# Fitting a minibinder to ribonuclease VapC

The site considered here on the bacterial ribonuclease VapC poses a mixed chemical problem. Its helices expose nonpolar side chains, while its loops present polar side chains and backbone groups. A binder has to cover the greasy patches without leaving polar groups buried and unpaired. Every structure and binding outcome described here is computed rather than measured.

Target sequence: MMWLLDTNVVSEVRKSSCHPNVLAWMAAHATGDMYLSAVTVLEIQRGISQAAQRGDELQAEVFHRWLETMVLPAFAGRILPIDHVVARRAASLAWADGRDYRDPLIAATALVHGATVVTRNLKHFEASGVPLMNPWDYTPA

The starting binder has 64 residues, forming two helices joined by a loop: SKLRHVLDDIEQFYNKYKFQLQQARLVAEYGVYLPGDEDPPEEKVRKARENFVTAVRIYLALLQ

The predicted pose of the binder on its target:
């Protein structure tokens, strides 16, 4: 089983206020089956840079430590690249906004690797045909 | 191999707990809040503990 976690899931589990259903989903599934796209690393790094640019240096440092000491180690060997196969697949997906590379790249990564996208934003991915899971709707048995 | 998975998963729950405690310390010491994570320090500590215990309990129940 391969779960490709969208950035909103990774950000949610960082928080002490993490939604109970997301917490339960994360606890019920093996860490070794969880993957990230390189797009998620890009988005976290952009958030660090934006915090620094607006003068929030302590927030930037906290996000930097989170990325370096929690995210990258937890997903070592399971951060999927955007290679030419993924890029070509992403270009073939029907997306209305030609400037939106984010969702097509995540969907294409999952489709190329046979993964399910785990996200709060199911509507963002419906047109791609990628398998989807919303952990905010998860209930333990 | 099953023991290896268990150790890895428990370690990740504990690392999240430690990070959440560190955030509570930063709020208490410097008033530094992260966006969307604005609980006061004592609530962060309480929730961090509850998250860890809940995650471990769900995980262990699935091992049987």
């Amino acid at each position: 089983m391969m779960w490709l976690l969208d950035t909103n899931v990774v950000s949610e589990v960082r928080k002490s206020s993490c939604h109970p259903n997301v917490l339960a989903w994360m606890a019920a599934h093996a860490t070794g089956d969880m993957y990230l796209s390189a797009v998620t690393v890009l988005e976290i790094q952009r958030g660090i840079s934006q915090a620094a640019q607006r003068g929030d240096e302590l927030q930037a440092e906290v996000f930097h430590r989170w990325l370096e000491t929690m995210v990258l180690p937890a997903f070592a060997g399971r951060i999927l690249p955007i290679d030419h196969v993924v890029a070509r697949r992403a270009a073939s997906l029907a997306w209305a906004d030609g400037r939106d590379y984010r969702d097509p790249l995540i969907a294409a990564t999952a489709l190329v690797h046979g993964a399910t996208v785990v996200t709060r934003n199911l509507k963002h991915f419906e047109a791609s045909g990628v398998p989807l899971m919303n952990p905010w709707d998860y209930t333990p048995a | 191999s099953k023991l290896r998975h268990v150790l890895d998963d428990i370690e990740q729950f504990y690392n999240k707990y430690k990070f959440q405690l560190q955030q509570a310390r930063l709020v208490a010491e410097y008033g530094v809040y992260l966006p969307g994570d604005e609980d006061p320090p004592e609530e962060k500590v309480r929730k961090a503990r509850e998250n860890f215990v809940t995650a471990v309990r769900i995980y262990l129940a699935l091992l049987q």

Each trial makes one or more substitutions in the working design, the best binder so far, and is judged against it.

## 1. Gln20 to Leu and Lys47 to Ala

Gln20, in the binder's first helix, hydrogen bonds to the backbone of target Arg14 and Lys15. Lys47, in the second helix, rests against target Ser16. The complex bearing both substitutions is predicted to be far looser than with the working design. No reliable binding geometry emerges. Leucine cannot make glutamine's side-chain hydrogen bonds, but either substitution could be responsible.

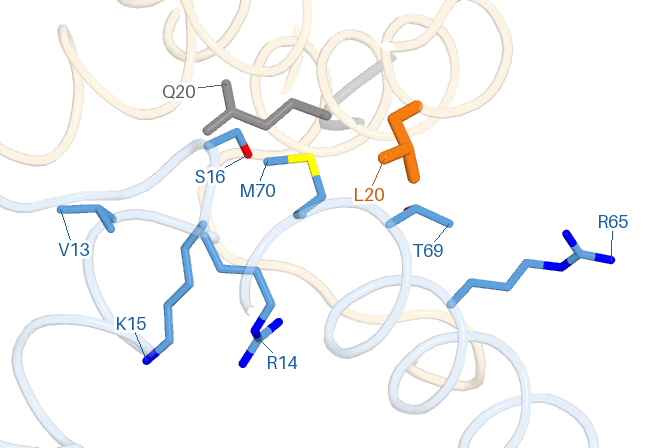
Gln20 to Leu is overlaid on the earlier design's pose near target Arg14, Lys15 and Ser16, with the old side chain gray, the new one orange and target residues blue. Each close-up shows one of several predicted models, with close polar atoms joined by dashes; some don't hold up in repeat predictions, and the text doesn't count them.

## 2. Lys16 to Gln and Val32 to Met

Lys16, in the binder's first helix, lies against target Val13 and Met70, while Val32 in its loop meets target Leu58. The pair is predicted to be highly detrimental to binding. The new contacts are uncertain. Losing lysine's long hydrocarbon stem or crowding the loop with methionine might explain the result.

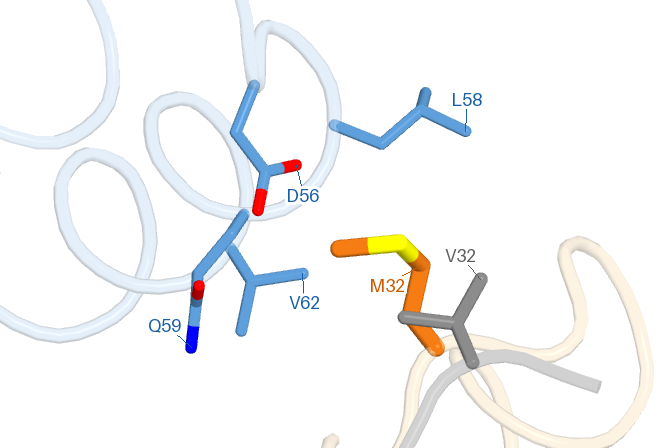
Val32 to Met is shown near target Leu58, Gln59 and Val62.

## 3. Asp37 to Leu

Asp37, in the binder's loop, touches target Lys15. Computed affinity following the substitution turns out much lower. The variant cannot be placed with confidence. A carboxylate plausibly suits the neighboring positive charge, to which leucine offers no attraction.

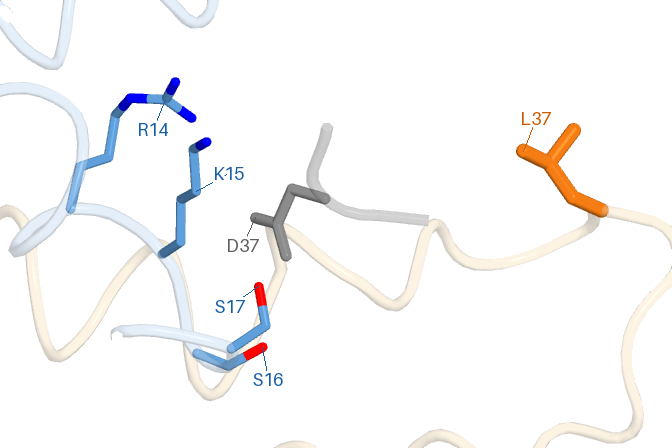
Asp37 to Leu is overlaid on the earlier pose beside target Arg14, Lys15 and Ser16.

## 4. Asp9 to Glu and Phe13 to Tyr

In the binder's first helix, Asp9 hydrogen bonds to the backbone and side chain of target Thr31, and Phe13 covers target Ala27. With these substitutions, the modelled complex is much looser. Its geometry is unresolved. Glutamate may overshoot the threonine, or tyrosine may bury an unpaired hydroxyl.

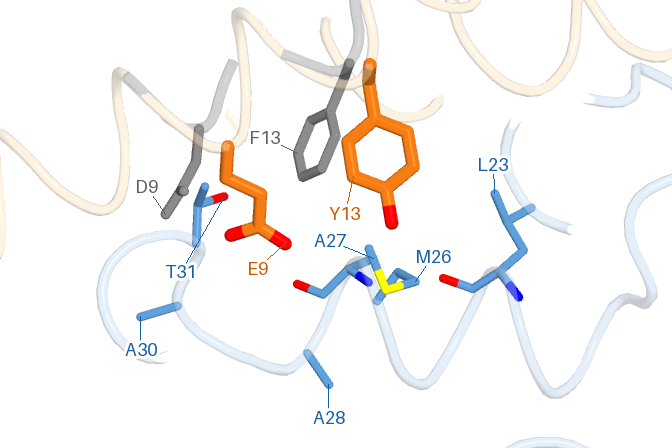
Asp9 to Glu and Phe13 to Tyr are overlaid on the earlier pose near target Met26, Ala27 and Thr31.

## 5. Lys47 to Gln

Binder Lys47, which contacts target Ser16, now changes alone. Glutamine is expected to be strongly detrimental relative to the working design. No dependable pose results. Lysine's reach or charge may matter, although its contact with serine hardly explains so large an effect.

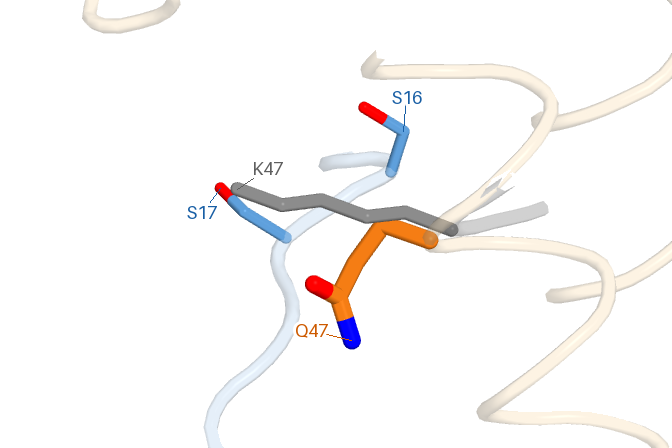
Lys47 to Gln is shown beside target Ser16 and Ser17.

## 6. Asn51 to Leu

Asn51, in the binder's second helix, hydrogen bonds to the backbone of target Ser16 and touches target Leu23. Predicted affinity with leucine comes out far lower. Where the variant sits is unclear. Leucine is similar in size but has no side-chain amide, so the lost hydrogen bond is a likely cause.

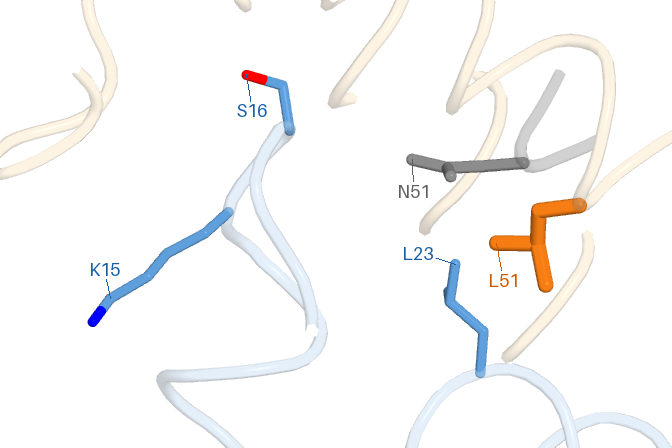
Asn51 to Leu is shown with target Lys15, Ser16 and Leu23.

## 7. Leu26 to Arg and Asn51 to Val

Leu26, in the binder's first helix, only grazes target Val62, while binder Asn51 bonds to the backbone of target Ser16. The resulting complex is predicted to be much looser. Its contacts cannot be assigned. Valine, like leucine, lacks asparagine's amide, though the added arginine may also contribute.

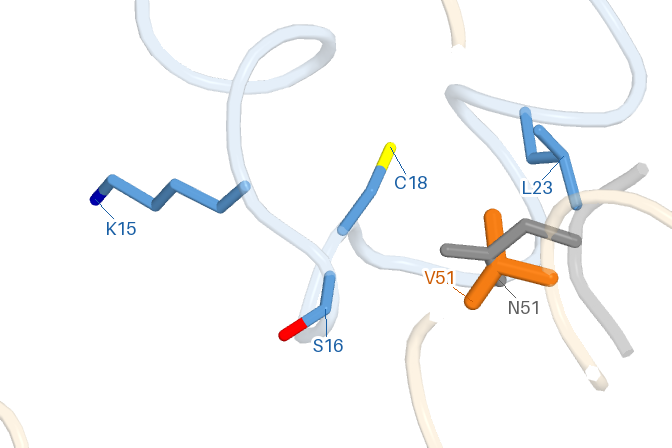
Asn51 to Val is overlaid on the earlier pose near target Ser16, Cys18 and Leu23.

## 8. Pro35 to Asn and Lys47 to Leu

Pro35, in the binder's loop, leans on target Phe63, and binder Lys47 meets target Ser16. Together the substitutions are computed to harm binding severely. No trustworthy arrangement is found. Removing proline may loosen the loop, and lysine is again lost, but the effects cannot be separated.

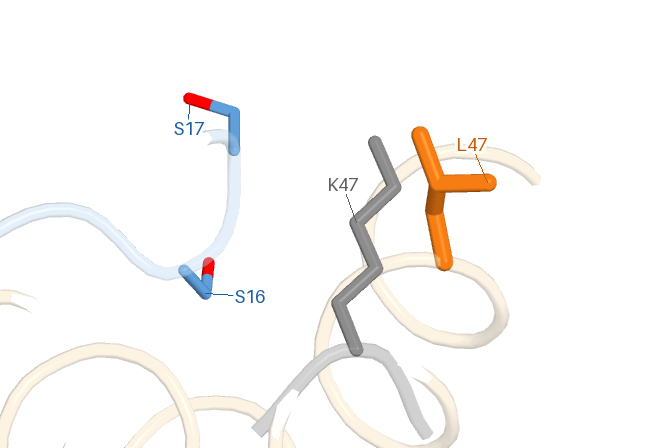
Lys47 to Leu is overlaid on the earlier pose beside target Ser16 and Ser17.

## 9. Gly36 to Ala and Tyr59 to Phe

Gly36, in the binder's loop, brushes target Lys15 and Ser17. Tyr59, in its second helix, scarcely reaches target Ala27. Modelled affinity following these substitutions turns out far lower. The new pose is uncertain, and such faint original contacts do not explain the loss. One possibility is that the loop needs a backbone shape that favors glycine.

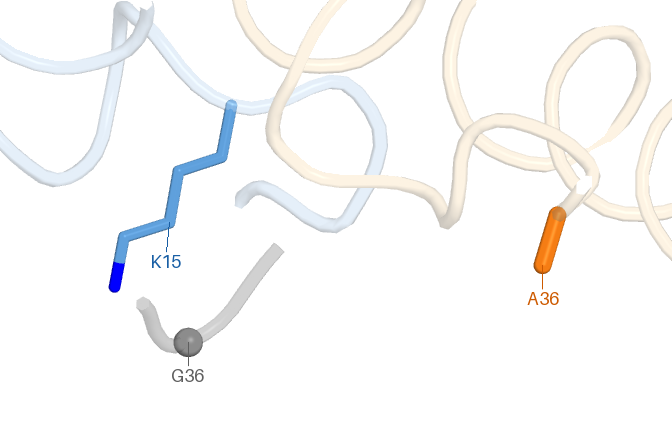
Gly36 to Ala is overlaid on the earlier pose next to target Lys15.

## 10. Asp39 to His and Asn51 to Arg

Asp39, in the binder's loop, skims target Ser16 and Ser17, while binder Asn51 bonds to the backbone of that same Ser16. The complex bearing this pair is expected to be far looser. It has no well-defined geometry. Arginine can donate hydrogen bonds but may be too long to replace asparagine, and the histidine could share responsibility.

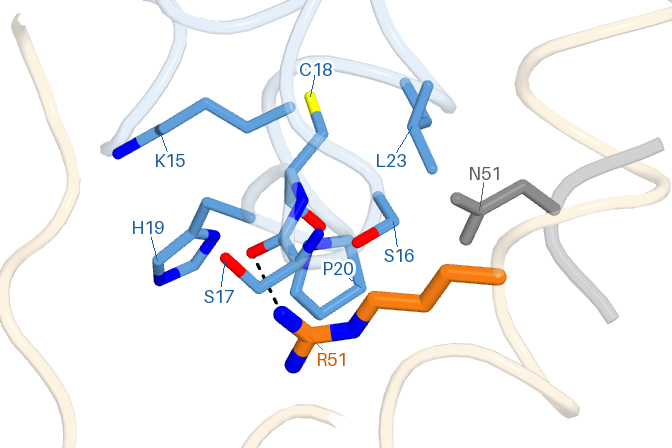
Asn51 to Arg is shown among target Ser16, Cys18, Pro20 and Leu23.

## 11. Tyr59 to Ile

Binder Tyr59 makes only marginal contact with target Ala27. Isoleucine is predicted to be very detrimental relative to the working design. The variant cannot be positioned reliably, and the contacts leave the result unexplained.

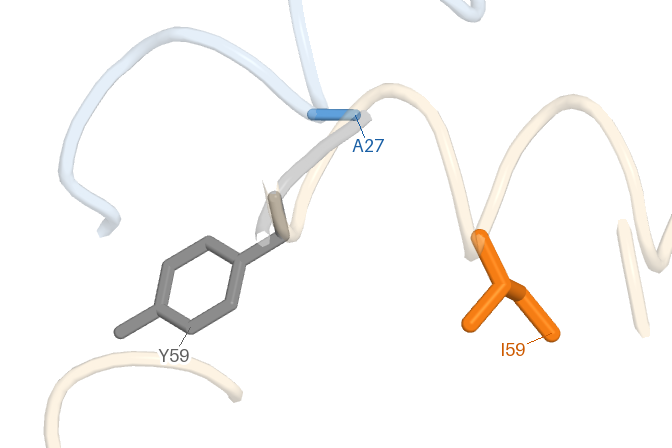
Tyr59 to Ile is overlaid on the earlier pose beside target Ala27.

## 12. Asp9 to Gln and Leu62 to Arg

Binder Asp9 hydrogen bonds to target Thr31, and Leu62, near the end of the second helix, touches target Ala28. Computed affinity after both substitutions is much lower. The new contacts are unresolved. Glutamine may fit the threonine less well than a short carboxylate does, but this trial alone cannot assign the cause.

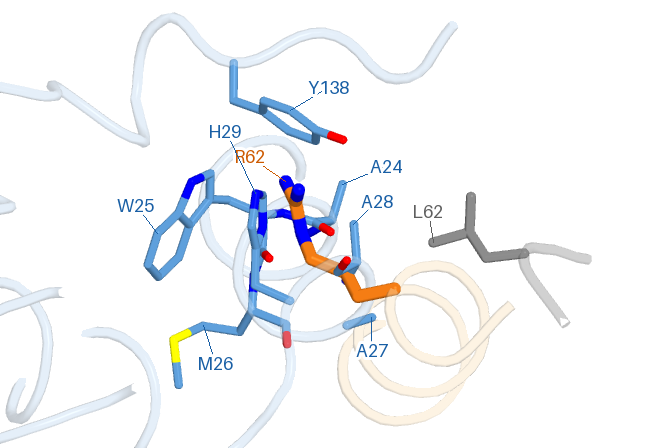
Leu62 to Arg is overlaid on the earlier pose near target Ala27, Ala28 and His29.

## 13. Leu62 to Arg

Binder Leu62, lying against target Ala28, now changes alone. The complex is predicted to be tighter than with the working design, and Arg62 is carried forward.

Arginine keeps the contact with target Ala28 and adds a hydrogen bond to its backbone. Its hydrocarbon stem probably stands in for leucine while its polar tip reaches a carbonyl at the end of the target helix. The comparison also points to Asp9 to Gln as the damaging substitution in trial 12.

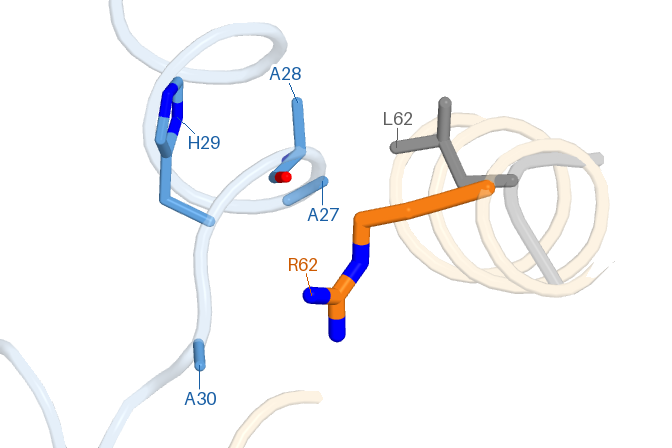
Leu62 to Arg is shown with target Ala27, Ala28, His29 and Ala30.

## 14. Phe19 to Asp and Leu34 to Phe

Phe19, in the binder's first helix, nestles against target Arg14, Trp66 and Met70. Leu34, in its loop, touches target Arg14, Gln59, Val62 and Phe63. The pair is expected to be greatly detrimental to binding. No credible pose is obtained. Aspartate would put a charge where an aromatic ring covers largely nonpolar surface, and phenylalanine may overfill leucine's space. Either could account for the loss.

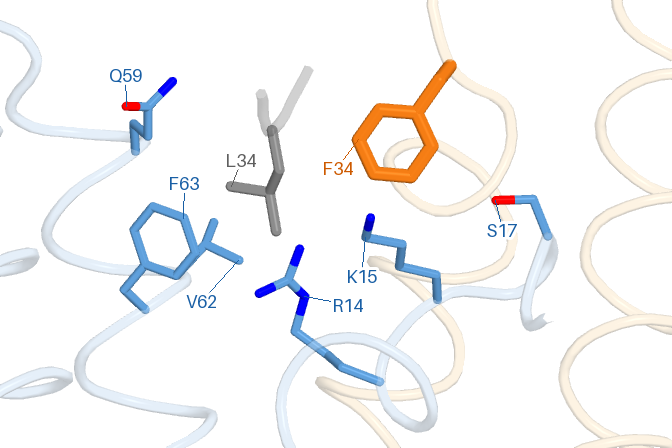
Leu34 to Phe is overlaid on the earlier pose among target Arg14, Gln59, Val62 and Phe63.

## 15. Gln12 to Phe

Gln12, in the binder's first helix, contacts target Ala74. Predicted affinity following the substitution turns out about the same, so the working design keeps glutamine.

The ring reaches target Val13 and Met70 as well as Ala74. Elsewhere, binder Phe13 meets target Met26, and target Arg65 gains a contact with binder Phe19 and a hydrogen bond with binder Gln22. However, binder Gln20 loses a hydrogen bond to the backbone of target Val13 and its packing against target Lys15. These gains and losses may cancel.

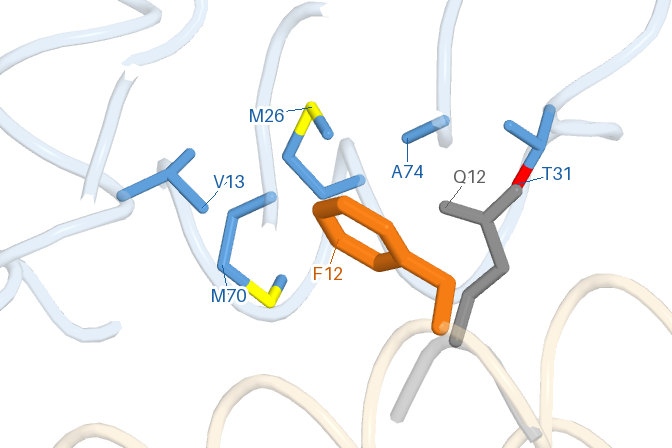
Gln12 to Phe is shown with target Val13, Met70 and Ala74.

## 16. Gln12 to Phe and Tyr59 to Val

Binder Gln12 touches target Ala74, and binder Tyr59 lies at the fringe of target Ala27. The complex bearing both substitutions is predicted to be far tighter than with the working design, and both are carried forward.

Phe12 now lies against target Met26, Met70 and Ala74, and Val59 sits against target Ala27. Binder Phe13, Phe19 and Gln23 gain contacts with target Met26, Arg65 and Val62, respectively. Binder Gln20 loses the same interactions as in trial 15, and binder Pro35 leaves target Phe63.

Since Phe12 without valine appears neutral, valine makes the difference in this setting, perhaps by letting the helices settle closer to the target. Yet the similar isoleucine fares badly in trial 11, where Phe12 and Arg62 are absent. The benefit may therefore depend on valine's smaller size, on those partners, or on both.

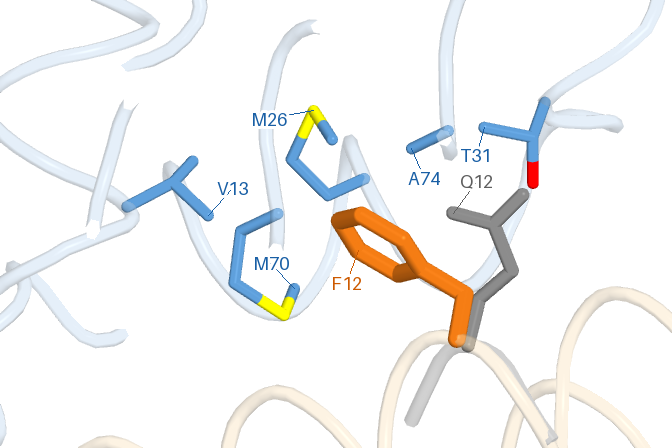
Gln12 to Phe is shown with target Met26, Met70 and Ala74.

## What this target wants from a binder

The best design overall is that of trial 16, which combines Gln12 to Phe, Tyr59 to Val and Leu62 to Arg. It is predicted to bind far better than the start, and its interface is modelled with confidence.

Final sequence: SKLRHVLDDIEFFYNKYKFQLQQARLVAEYGVYLPGDEDPPEEKVRKARENFVTAVRIVLARLQ

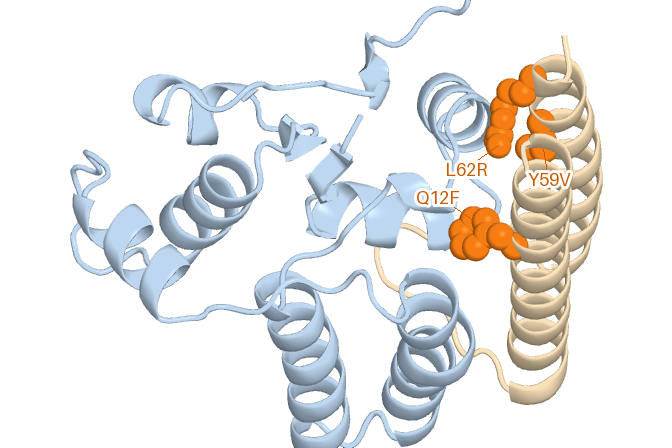
The whole final complex is shown with the target pale blue, the binder pale orange and the side chains that differ from the start as orange spheres.

The predictions favor nonpolar cover for the target's helices. Aromatic rings at binder positions 12, 13 and 19 span the surface around target Met26, Trp66 and Met70. Binder Ile58 and a compact valine at 59, supported only in the company of Phe12 and Arg62, meet the alanine-rich patch around target Ala27. Aliphatic Val32 and Leu34 in the binder's loop cover target Leu58, Val62 and Phe63.

Around these patches, the predictions favor polar side chains of suitable length to bond with the target's backbone: binder Asp9 for target Thr31, Gln20 for target Arg14 and Lys15, Asn51 for target Ser16, and Arg62 for target Ala27 and His29. They also favor keeping binder Asp37 and Lys47 charged.

The clearest things to avoid in the binder are leucine at 37 or 51, glutamine at 9 or 47 and, at least in the starting background, isoleucine at 59. Adding charge at 19 or altering the loop at 32 and 34 to 36 also looks risky, though that evidence comes only from paired substitutions.